The starting design was an 80-residue minibinder directed at D-ribose pyranase from Bacillus anthracis. Nothing described here was measured; every structure and every effect on binding was computed.

Target sequence: MKKHGVLNSEIAAVLASLGHTDTIVIADCGLPIPDGVKRIDLAVEIGKPSFLDVLQVVADDMAIEKVTLAEEVINNNAEVNKEIELKLIEPAFEYVCHEQFKEHTKKAKAIIRTGEATPYANVILHAGVIF

Starting binder sequence: MNRRERDRARAAALVRALRRLRRMRRRREYGGLQAAIREVIRIVKKYGHPDPESLRLIRAIRAEIQLIIQQEREARAANQ

Here is the predicted structure of the unmutated complex.
């Protein structure tokens, strides 16, 4: 049995396969997932699991050099934006409009769908290196 | 109640962390960066939800971390 890290086998496999600058997305329940992008659907019901709980688990097990958020989160979901900033101290932050955010998700190695039902609770995590 | 004391203690610890990072960049000493980042994470977890001054300090700390990372990358490129 694993002692530490992500227990979900699909997430663990994706994290283990990431190359430098590859991306993954953690999404609320409403984010469109483009055709051809791997969907890891964790949503059980509205609110479960929360976006921030999934972010914490992934961030503890992934080298992250940059994050991208929709700029709309700043004014429309300030608490989630603040909590992302508190959970991610090292990475650079990039804000883009929601339309550009959705375009960027087409390149993701996987999109992890949560049950989060608050607006713009989505993040693109850009893989860093440990060396 | 300890809210004001907690806010002051958090800010003081974050200021010390920022000064450590600025010293590292000034001296071009990169070996302690991950430990400094871990310490900031510990401060954030220990003192709970930050007040606006602490959030401003966290943003300044992140900016300093990025300057250190950039400086180290430039130094490595110059030696190749």
């Amino acid at each position: 049995m694993k002692k530490h890290g992500v227990l979900n086998s699909e997430i663990a496999a994706v994290l283990a396969s990431l190359g430098h600058t590859d991306t993954i997305v953690i999404a609320d329940c409403g984010l469109p997932i483009p055709d051809g992008v791997k969907r890891i659907d964790l949503a059980v019901e509205i609110g479960k699991p929360s976006f921030l709980d999934v972010l914490q688990v992934v961030a503890d097990d992934m080298a992250i050099e940059k994050v991208t958020l929709a700029e709309e989160v700043i004014n429309n979901n300030a608490e989630v934006n603040k909590e992302i900033e508190l959970k991610l101290i090292e990475p650079a932050f990039e804000y883009v409009c929601h339309e550009q955010f959705k375009e960027h998700t087409k390149k993701a190695k996987a999109i992890i769908r949560t049950g989060e039902a608050t607006p713009y609770a989505n993040v693109i995590l850009h893989a860093g290196v440990i060396f | 109640m300890n809210r004001r004391e907690r806010d002051r203690a958090r800010a003081a610890a974050l200021v010390r962390a920022l000064r450590r990072l600025r010293r590292m960049r000034r001296r071009r000493e990169y070996g302690g960066l991950q430990a400094a980042i871990r310490e900031v994470i510990r401060i954030v977890k220990k003192y709970g939800h930050p007040d606006p001054e602490s959030l401003r300090l966290i943003r300044a700390i992140r900016a300093e971390i990025q300057l250190i990372i950039q400086q180290e990358r430039e130094a490595r490129a110059a030696n190749q």

The binder laid its second and third helices across a short stretch of the target, running from a helix (Lys82, Glu85, Leu86) through a loop (Leu88 to Pro91) into a strand (Ala92, Phe93). On binder helix 2, Gln34 hydrogen-bonded to target Glu90 and Ile37 rested against it, while Val40 and Ile41 covered target Ile89. Binder Val44 and Pro50, the latter in the connecting loop, both met target Leu86.

On binder helix 3, Leu55 lay against target Lys82, and Arg59 and Arg62 formed salt bridges with target Glu85. Arg62 also hydrogen-bonded to the target backbone at Glu85, Leu88 and Ile89 and leaned on Phe93. Binder Gln66 bonded to the backbone of target Glu90 and touched Ala92. Each round altered the best binder so far, called the parent sequence, and was judged against it.

## Round 1: position 34

The p.Gln34Met variant was predicted to be strongly detrimental. The glutamine amide on helix 2 had hydrogen-bonded to target Glu90, whereas methionine found no lasting contact. Methionine has similar reach but no donor to offer a carboxylate, which probably accounted for the loss.

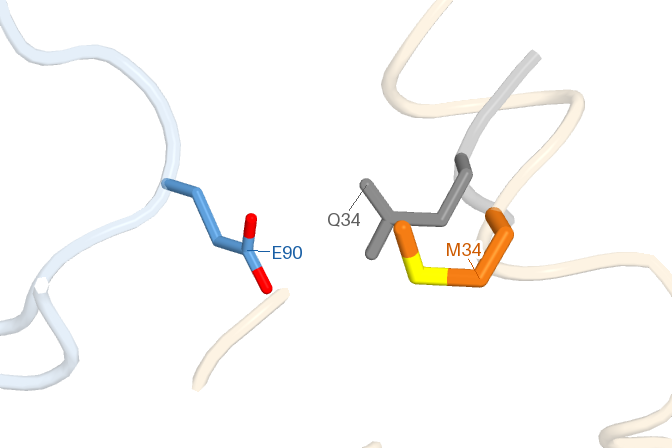
Binder p.Gln34Met beside target Glu90, with the old side chain in gray, the new one in orange and the target residue in blue. Dashes in these pictures mark polar contacts in a single prediction; the text counts only contacts that most of the models share.

## Round 2: position 37

With p.Ile37Thr, the binder was expected to hold the target far less avidly. Threonine still lay against target Glu90, as isoleucine had, but binder Gln34, one turn away, lost its hydrogen bond to that residue. The larger, nonpolar isoleucine may have helped keep the pair aligned.

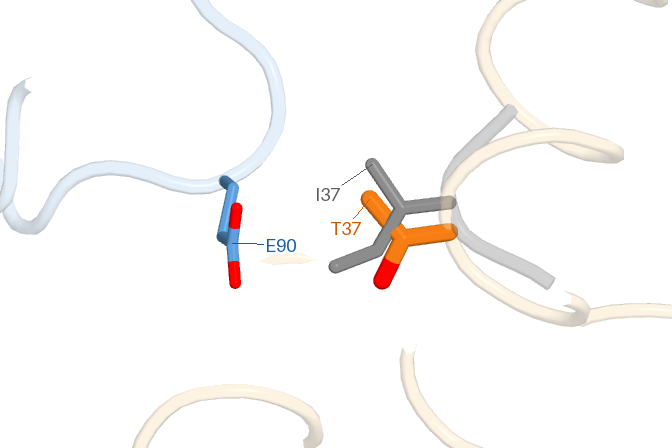
Binder p.Ile37Thr beside target Glu90.

## Round 3: position 69

Modeled next was p.Ile69Met, which appeared to impair binding severely. Ile69 on helix 3 had only grazed target Glu90, yet the methionine variant could not be placed reliably on the target. So faint an original contact did not explain so large an effect.

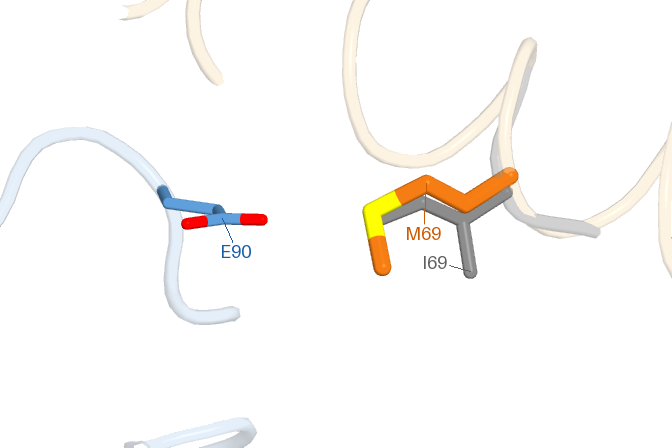
Binder p.Ile69Met near target Glu90.

## Round 4: positions 34 and 44

With p.Gln34Thr and p.Val44Ile installed, the design was predicted to be a much inferior binder. Thr34, shorter than glutamine, lost the hydrogen bond to target Glu90, and Ile44 settled against target Ile89 where valine had met Leu86. The missing bond echoed round 1, although the effects of the two substitutions could not be separated.

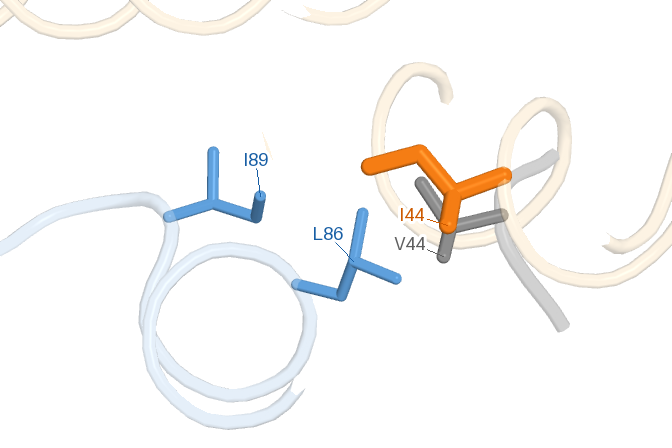
Binder p.Val44Ile with target Leu86 and Ile89.

## Round 5: position 69

The computed verdict on p.Ile69Val was detrimental. Valine, one carbon smaller, gave up the glancing contact that isoleucine had made with target Glu90. Shorter reach could not be the whole story at this position, since the longer methionine had also fared poorly.

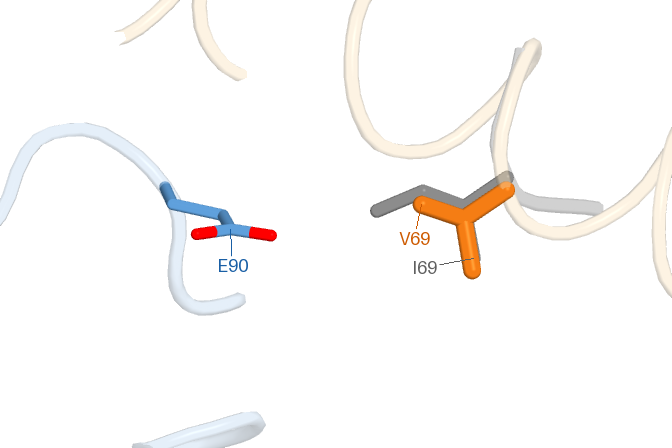
Binder p.Ile69Val near target Glu90.

## Round 6: position 52

With p.Pro52Glu, the prediction was for more avid binding, and the variant became the parent sequence. Neither residue made a sustained target contact from this site early in helix 3, but binder Arg62 gained a hydrogen bond to the backbone of target Pro91. The benefit may have been indirect, arising from a small adjustment of the helix or from added negative charge in an arginine-rich binder.

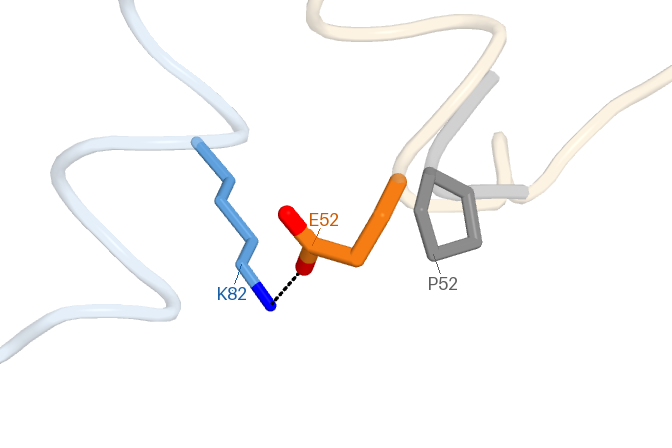
Binder p.Pro52Glu shown with target Lys82.

## Round 7: positions 44 and 62

When p.Val44Met and p.Arg62Val were modeled together, they appeared to weaken binding greatly. In the parent sequence, Val44 had touched target Leu86, while Arg62 had bonded to the target backbone at Glu85, Leu88, Ile89 and Pro91 and rested on Phe93. The variant had no dependable binding geometry. A valine side chain cannot supply those hydrogen bonds, though Met44 may also have contributed.

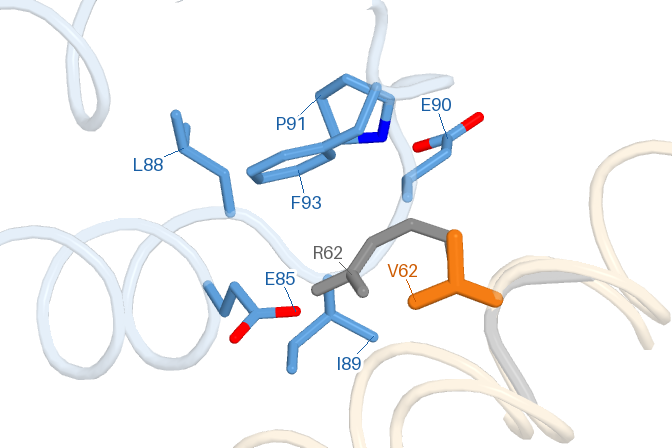
Binder p.Arg62Val, overlaid on the parent's pose, with target Glu85, Leu88 to Pro91 and Phe93.

## Round 8: position 62

Carrying p.Arg62Glu alone, the design was computed to be a far poorer binder. Arginine's bonds to the target backbone gave way to a complex whose arrangement was uncertain. Backbone carbonyl oxygens need hydrogen-bond donors, which glutamate lacks, and its negative charge would probably be unwelcome near target Glu85 as well.

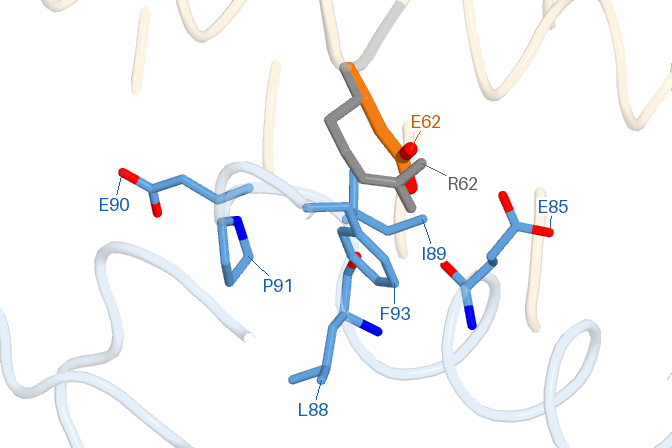
Binder p.Arg62Glu, overlaid on the parent's pose, with target Glu85, Leu88 to Pro91 and Phe93.

## Round 9: position 62

For p.Arg62Phe, the predicted effect was highly detrimental. Again no trustworthy placement emerged. An aromatic ring might in principle have replaced arginine's contact with target Phe93, but it could not reproduce the backbone hydrogen bonds. Together, the variants at this position suggested that the target loop needed the donors of the guanidinium group, and that bulk was no substitute.

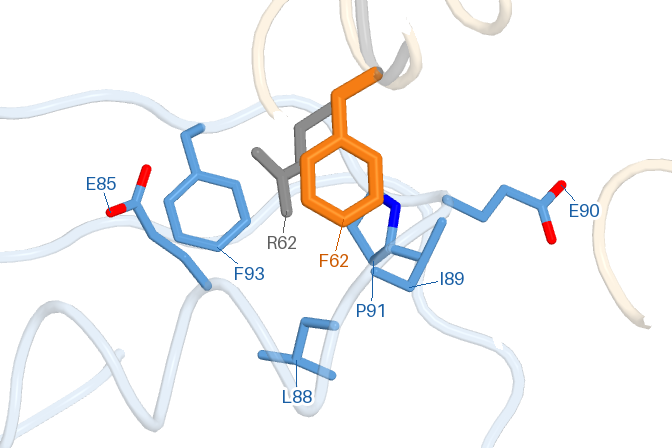
Binder p.Arg62Phe, overlaid on the parent's pose, with target Glu85, Leu88 to Pro91 and Phe93.

## Round 10: position 55

With p.Leu55Met, the binder was expected to grip the target more tightly, and the substitution joined Glu52 in the parent sequence. Leucine had reached only target Lys82, whereas methionine lay across Lys82, Glu85 and Leu86. The backbone of binder Pro50 also gained a hydrogen bond to target Lys82. A flexible, unbranched side chain seemed to follow the surface of the target helix more closely.

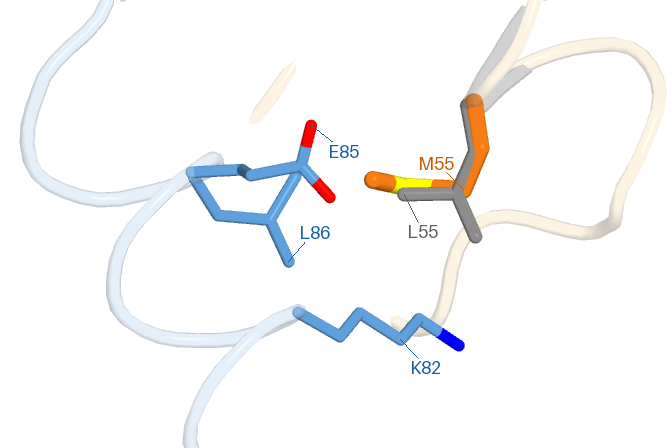
Binder p.Leu55Met with target Lys82, Glu85 and Leu86.

## Round 11: positions 49 and 69

The model combining p.His49Asp and p.Ile69Lys indicated enhanced binding, and both were carried into the parent sequence. In the binder loop, His49 had lacked a regular partner, but Asp49 formed a salt bridge with target Lys82. At the other end of the interface, Lys69 lay along target Glu90 and paired with its charge, where isoleucine had merely brushed it. Both supplied complementary charges, and neither was tested alone, so the gain belonged to the pair.

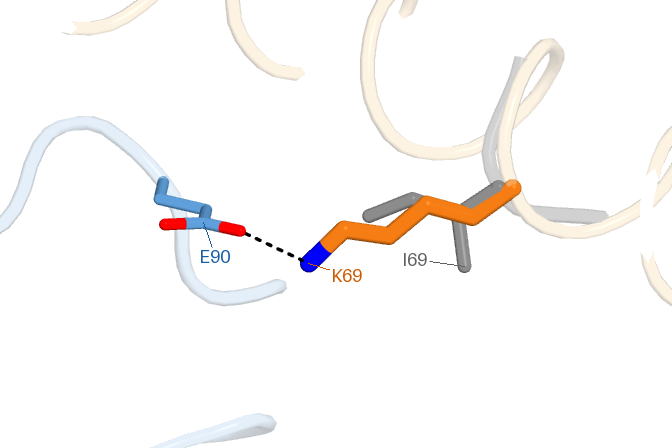
Binder p.Ile69Lys beside target Glu90.

## Round 12: position 55

With p.Met55Gln in place, the prediction was for an inferior binder. Glutamine stayed against target Lys82 but no longer covered Glu85 or Leu86. Binder Pro50 lost its backbone bond to target Lys82, and binder Arg62 its salt bridge with target Glu85. Since glutamine is about as long as methionine, the result suggested that nonpolar character mattered as well as reach.

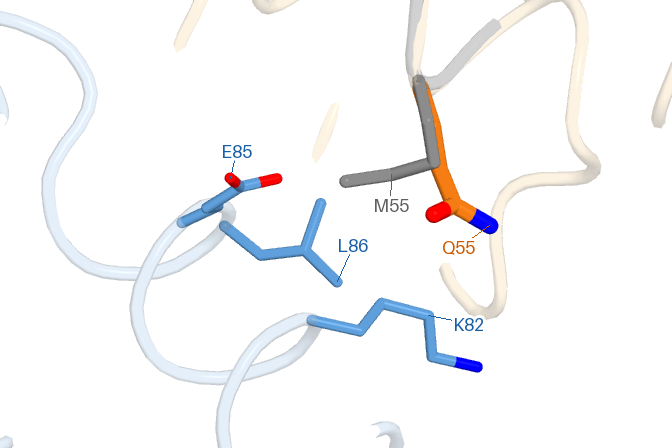
Binder p.Met55Gln with target Lys82, Glu85 and Leu86.

## Round 13: position 40

The p.Val40Lys variant was computed to be severely detrimental. Lysine kept valine's contact with target Ile89, but binder Gln34 lost its hydrogen bond to target Glu90, and binder Arg62 no longer rested on target Pro91. A long, charged residue was probably a poor partner for the hydrophobic isoleucine and may have disturbed the fit along the whole target loop.

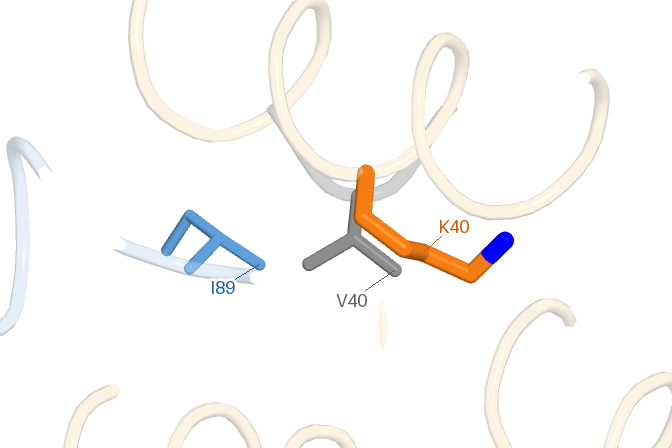
Binder p.Val40Lys beside target Ile89.

## Round 14: position 50

With p.Pro50Ala, the binder was predicted to bind about as before, and the parent sequence kept proline. Alanine preserved the backbone hydrogen bond to target Lys82 while giving up proline's packing against Lys82 and Leu86. The ring's contacts therefore seemed dispensable, with the main chain perhaps doing the useful work at this loop position.

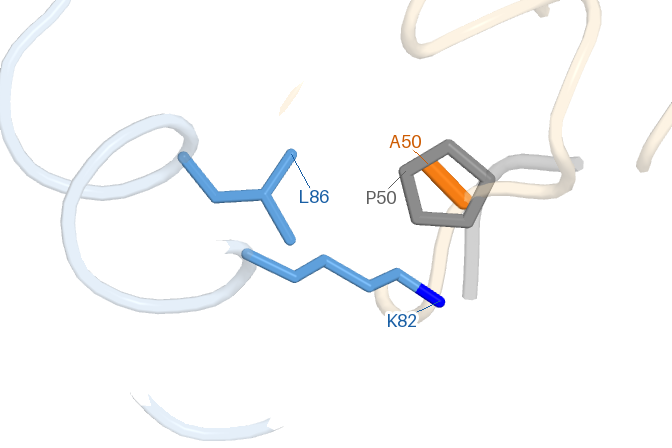
Binder p.Pro50Ala with target Lys82 and Leu86.

## Round 15: positions 40 and 55

Modeled as a pair, p.Val40Ala and p.Met55Arg appeared to impair binding sharply. Ala40 scarcely reached target Ile89, although binder Val44 now met that residue. Arg55 retained only target Lys82 among methionine's partners. Binder Gln34 lost its bond to target Glu90, and binder Pro50 lost both its bond to and its packing against target Lys82. Each substitution plausibly thinned the nonpolar contact, but their shares were unresolved.

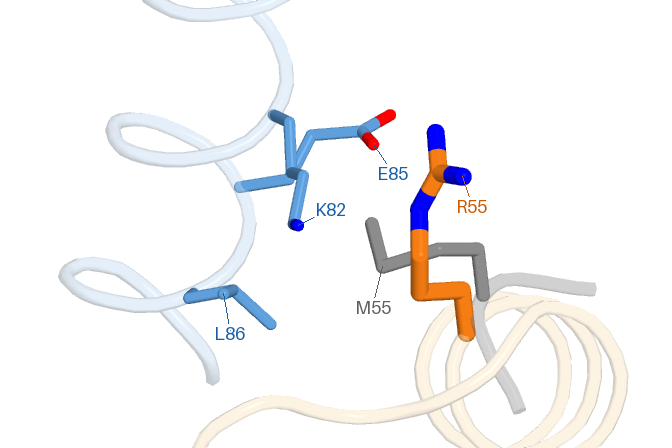
Binder p.Met55Arg with target Lys82, Glu85 and Leu86.

## Round 16: position 66

Once p.Gln66Phe was installed, the design was expected to be a weaker binder. Glutamine on helix 3 had hydrogen-bonded to the backbone of target Glu90 and sat against Ala92. Phenylalanine made no such bond and only skimmed Ala92, so its larger surface apparently offered nothing in exchange for the amide.

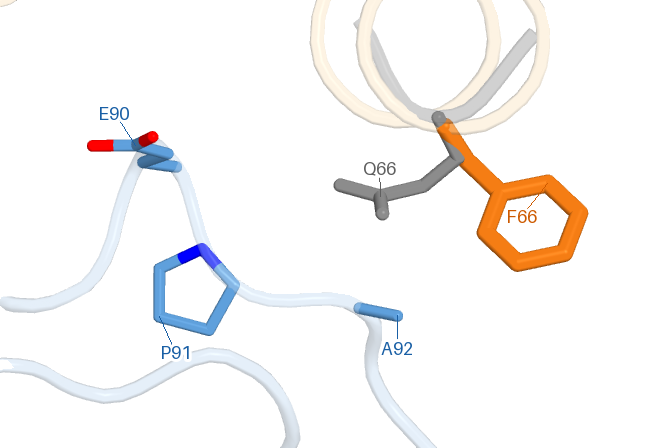
Binder p.Gln66Phe with target Glu90, Pro91 and Ala92.

## Round 17: position 37

The prediction for p.Ile37His was unfavorable. Histidine touched target Ile89 in addition to Glu90, and binder Arg62 also came to rest on Ile89. However, binder Ile41 lost its contact with that residue, and binder Gln34 its hydrogen bond to target Glu90. Both replacements of Ile37 had now cost this bond, supporting the idea that isoleucine helped position its neighbors.

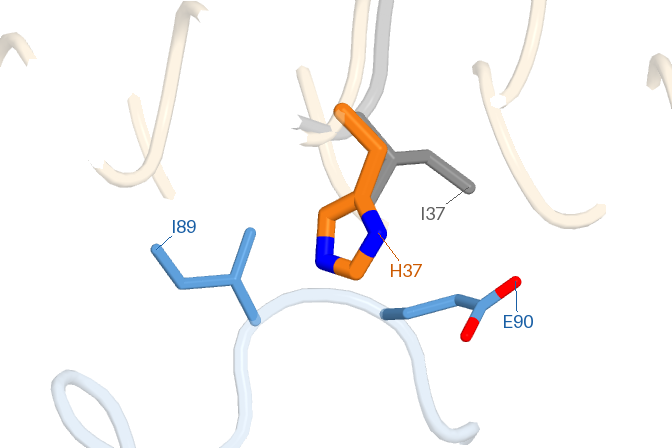
Binder p.Ile37His with target Ile89 and Glu90.

## Round 18: position 66

With p.Gln66Leu, the modeled binding was less avid. Leucine maintained the contact with target Ala92 but could not bond to the Glu90 backbone, and the packing of binder Arg62 moved from target Pro91 to Ile89. Leucine and phenylalanine both lacked glutamine's hydrogen bond, making its absence the likeliest common cause.

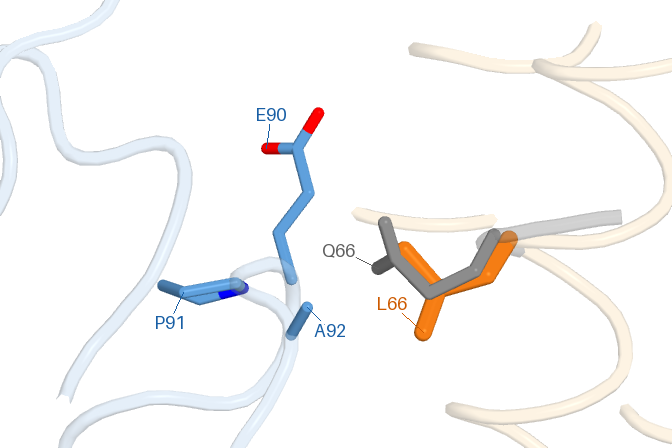
Binder p.Gln66Leu with target Glu90, Pro91 and Ala92.

## Round 19: position 55

In the model, p.Met55Val appeared to undermine binding heavily. Valine touched target Lys82 but fell short of Glu85 and Leu86. Lys82 also lost its salt bridge with binder Asp49, along with its hydrogen bond and packing with binder Pro50. The short, branched side chain seemed unable to support the arrangement that held the binder loop against the target helix.

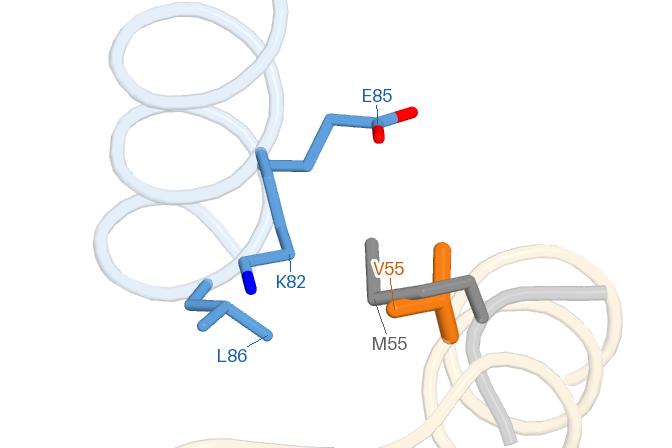
Binder p.Met55Val with target Lys82, Glu85 and Leu86.

## The resulting design and the target's preferences

The best design overall was the parent sequence established in round 11, carrying p.His49Asp, p.Pro52Glu, p.Leu55Met and p.Ile69Lys. It was predicted to be far better than the starting design, and its interface was modeled with confidence.

Final binder sequence: MNRRERDRARAAALVRALRRLRRMRRRREYGGLQAAIREVIRIVKKYGDPDEESMRLIRAIRAEIQLIKQQEREARAANQ

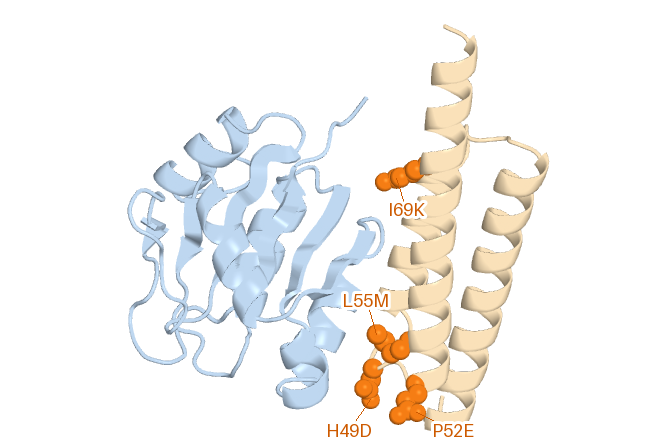
The whole final complex, with the target in pale blue, the binder in pale orange and the side chains that differ from the start as orange spheres.

The predictions favored hydrogen-bond donors facing the target loop. Binder Arg62 engaged the target backbone at Glu85, Leu88, Ile89 and Pro91, while binder Gln66 and Gln34 bonded to the backbone and side chain of target Glu90. Around these bonds, they favored well-fitted nonpolar residues: binder Ile37 against target Glu90, binder Val40 against target Ile89, and a flexible methionine at binder position 55 spanning target Lys82, Glu85 and Leu86. Binder Ile41, Val44 and Ile65 added packing and Arg59 a salt bridge, though none was varied on its own.

At the edges, the predictions favored complementary charges, tested only as a pair: binder Asp49 opposite target Lys82 and binder Lys69 opposite target Glu90. Glutamate was preferred to proline at binder position 52 despite making no persistent contact, and position 50 accepted either proline or alanine. The binder changes to avoid, by these predictions, were removing the donors at 34, 62 or 66, placing polar or charged residues at 37 or 40, exchanging Met55 for a shorter or more polar side chain, and putting methionine or valine at 69.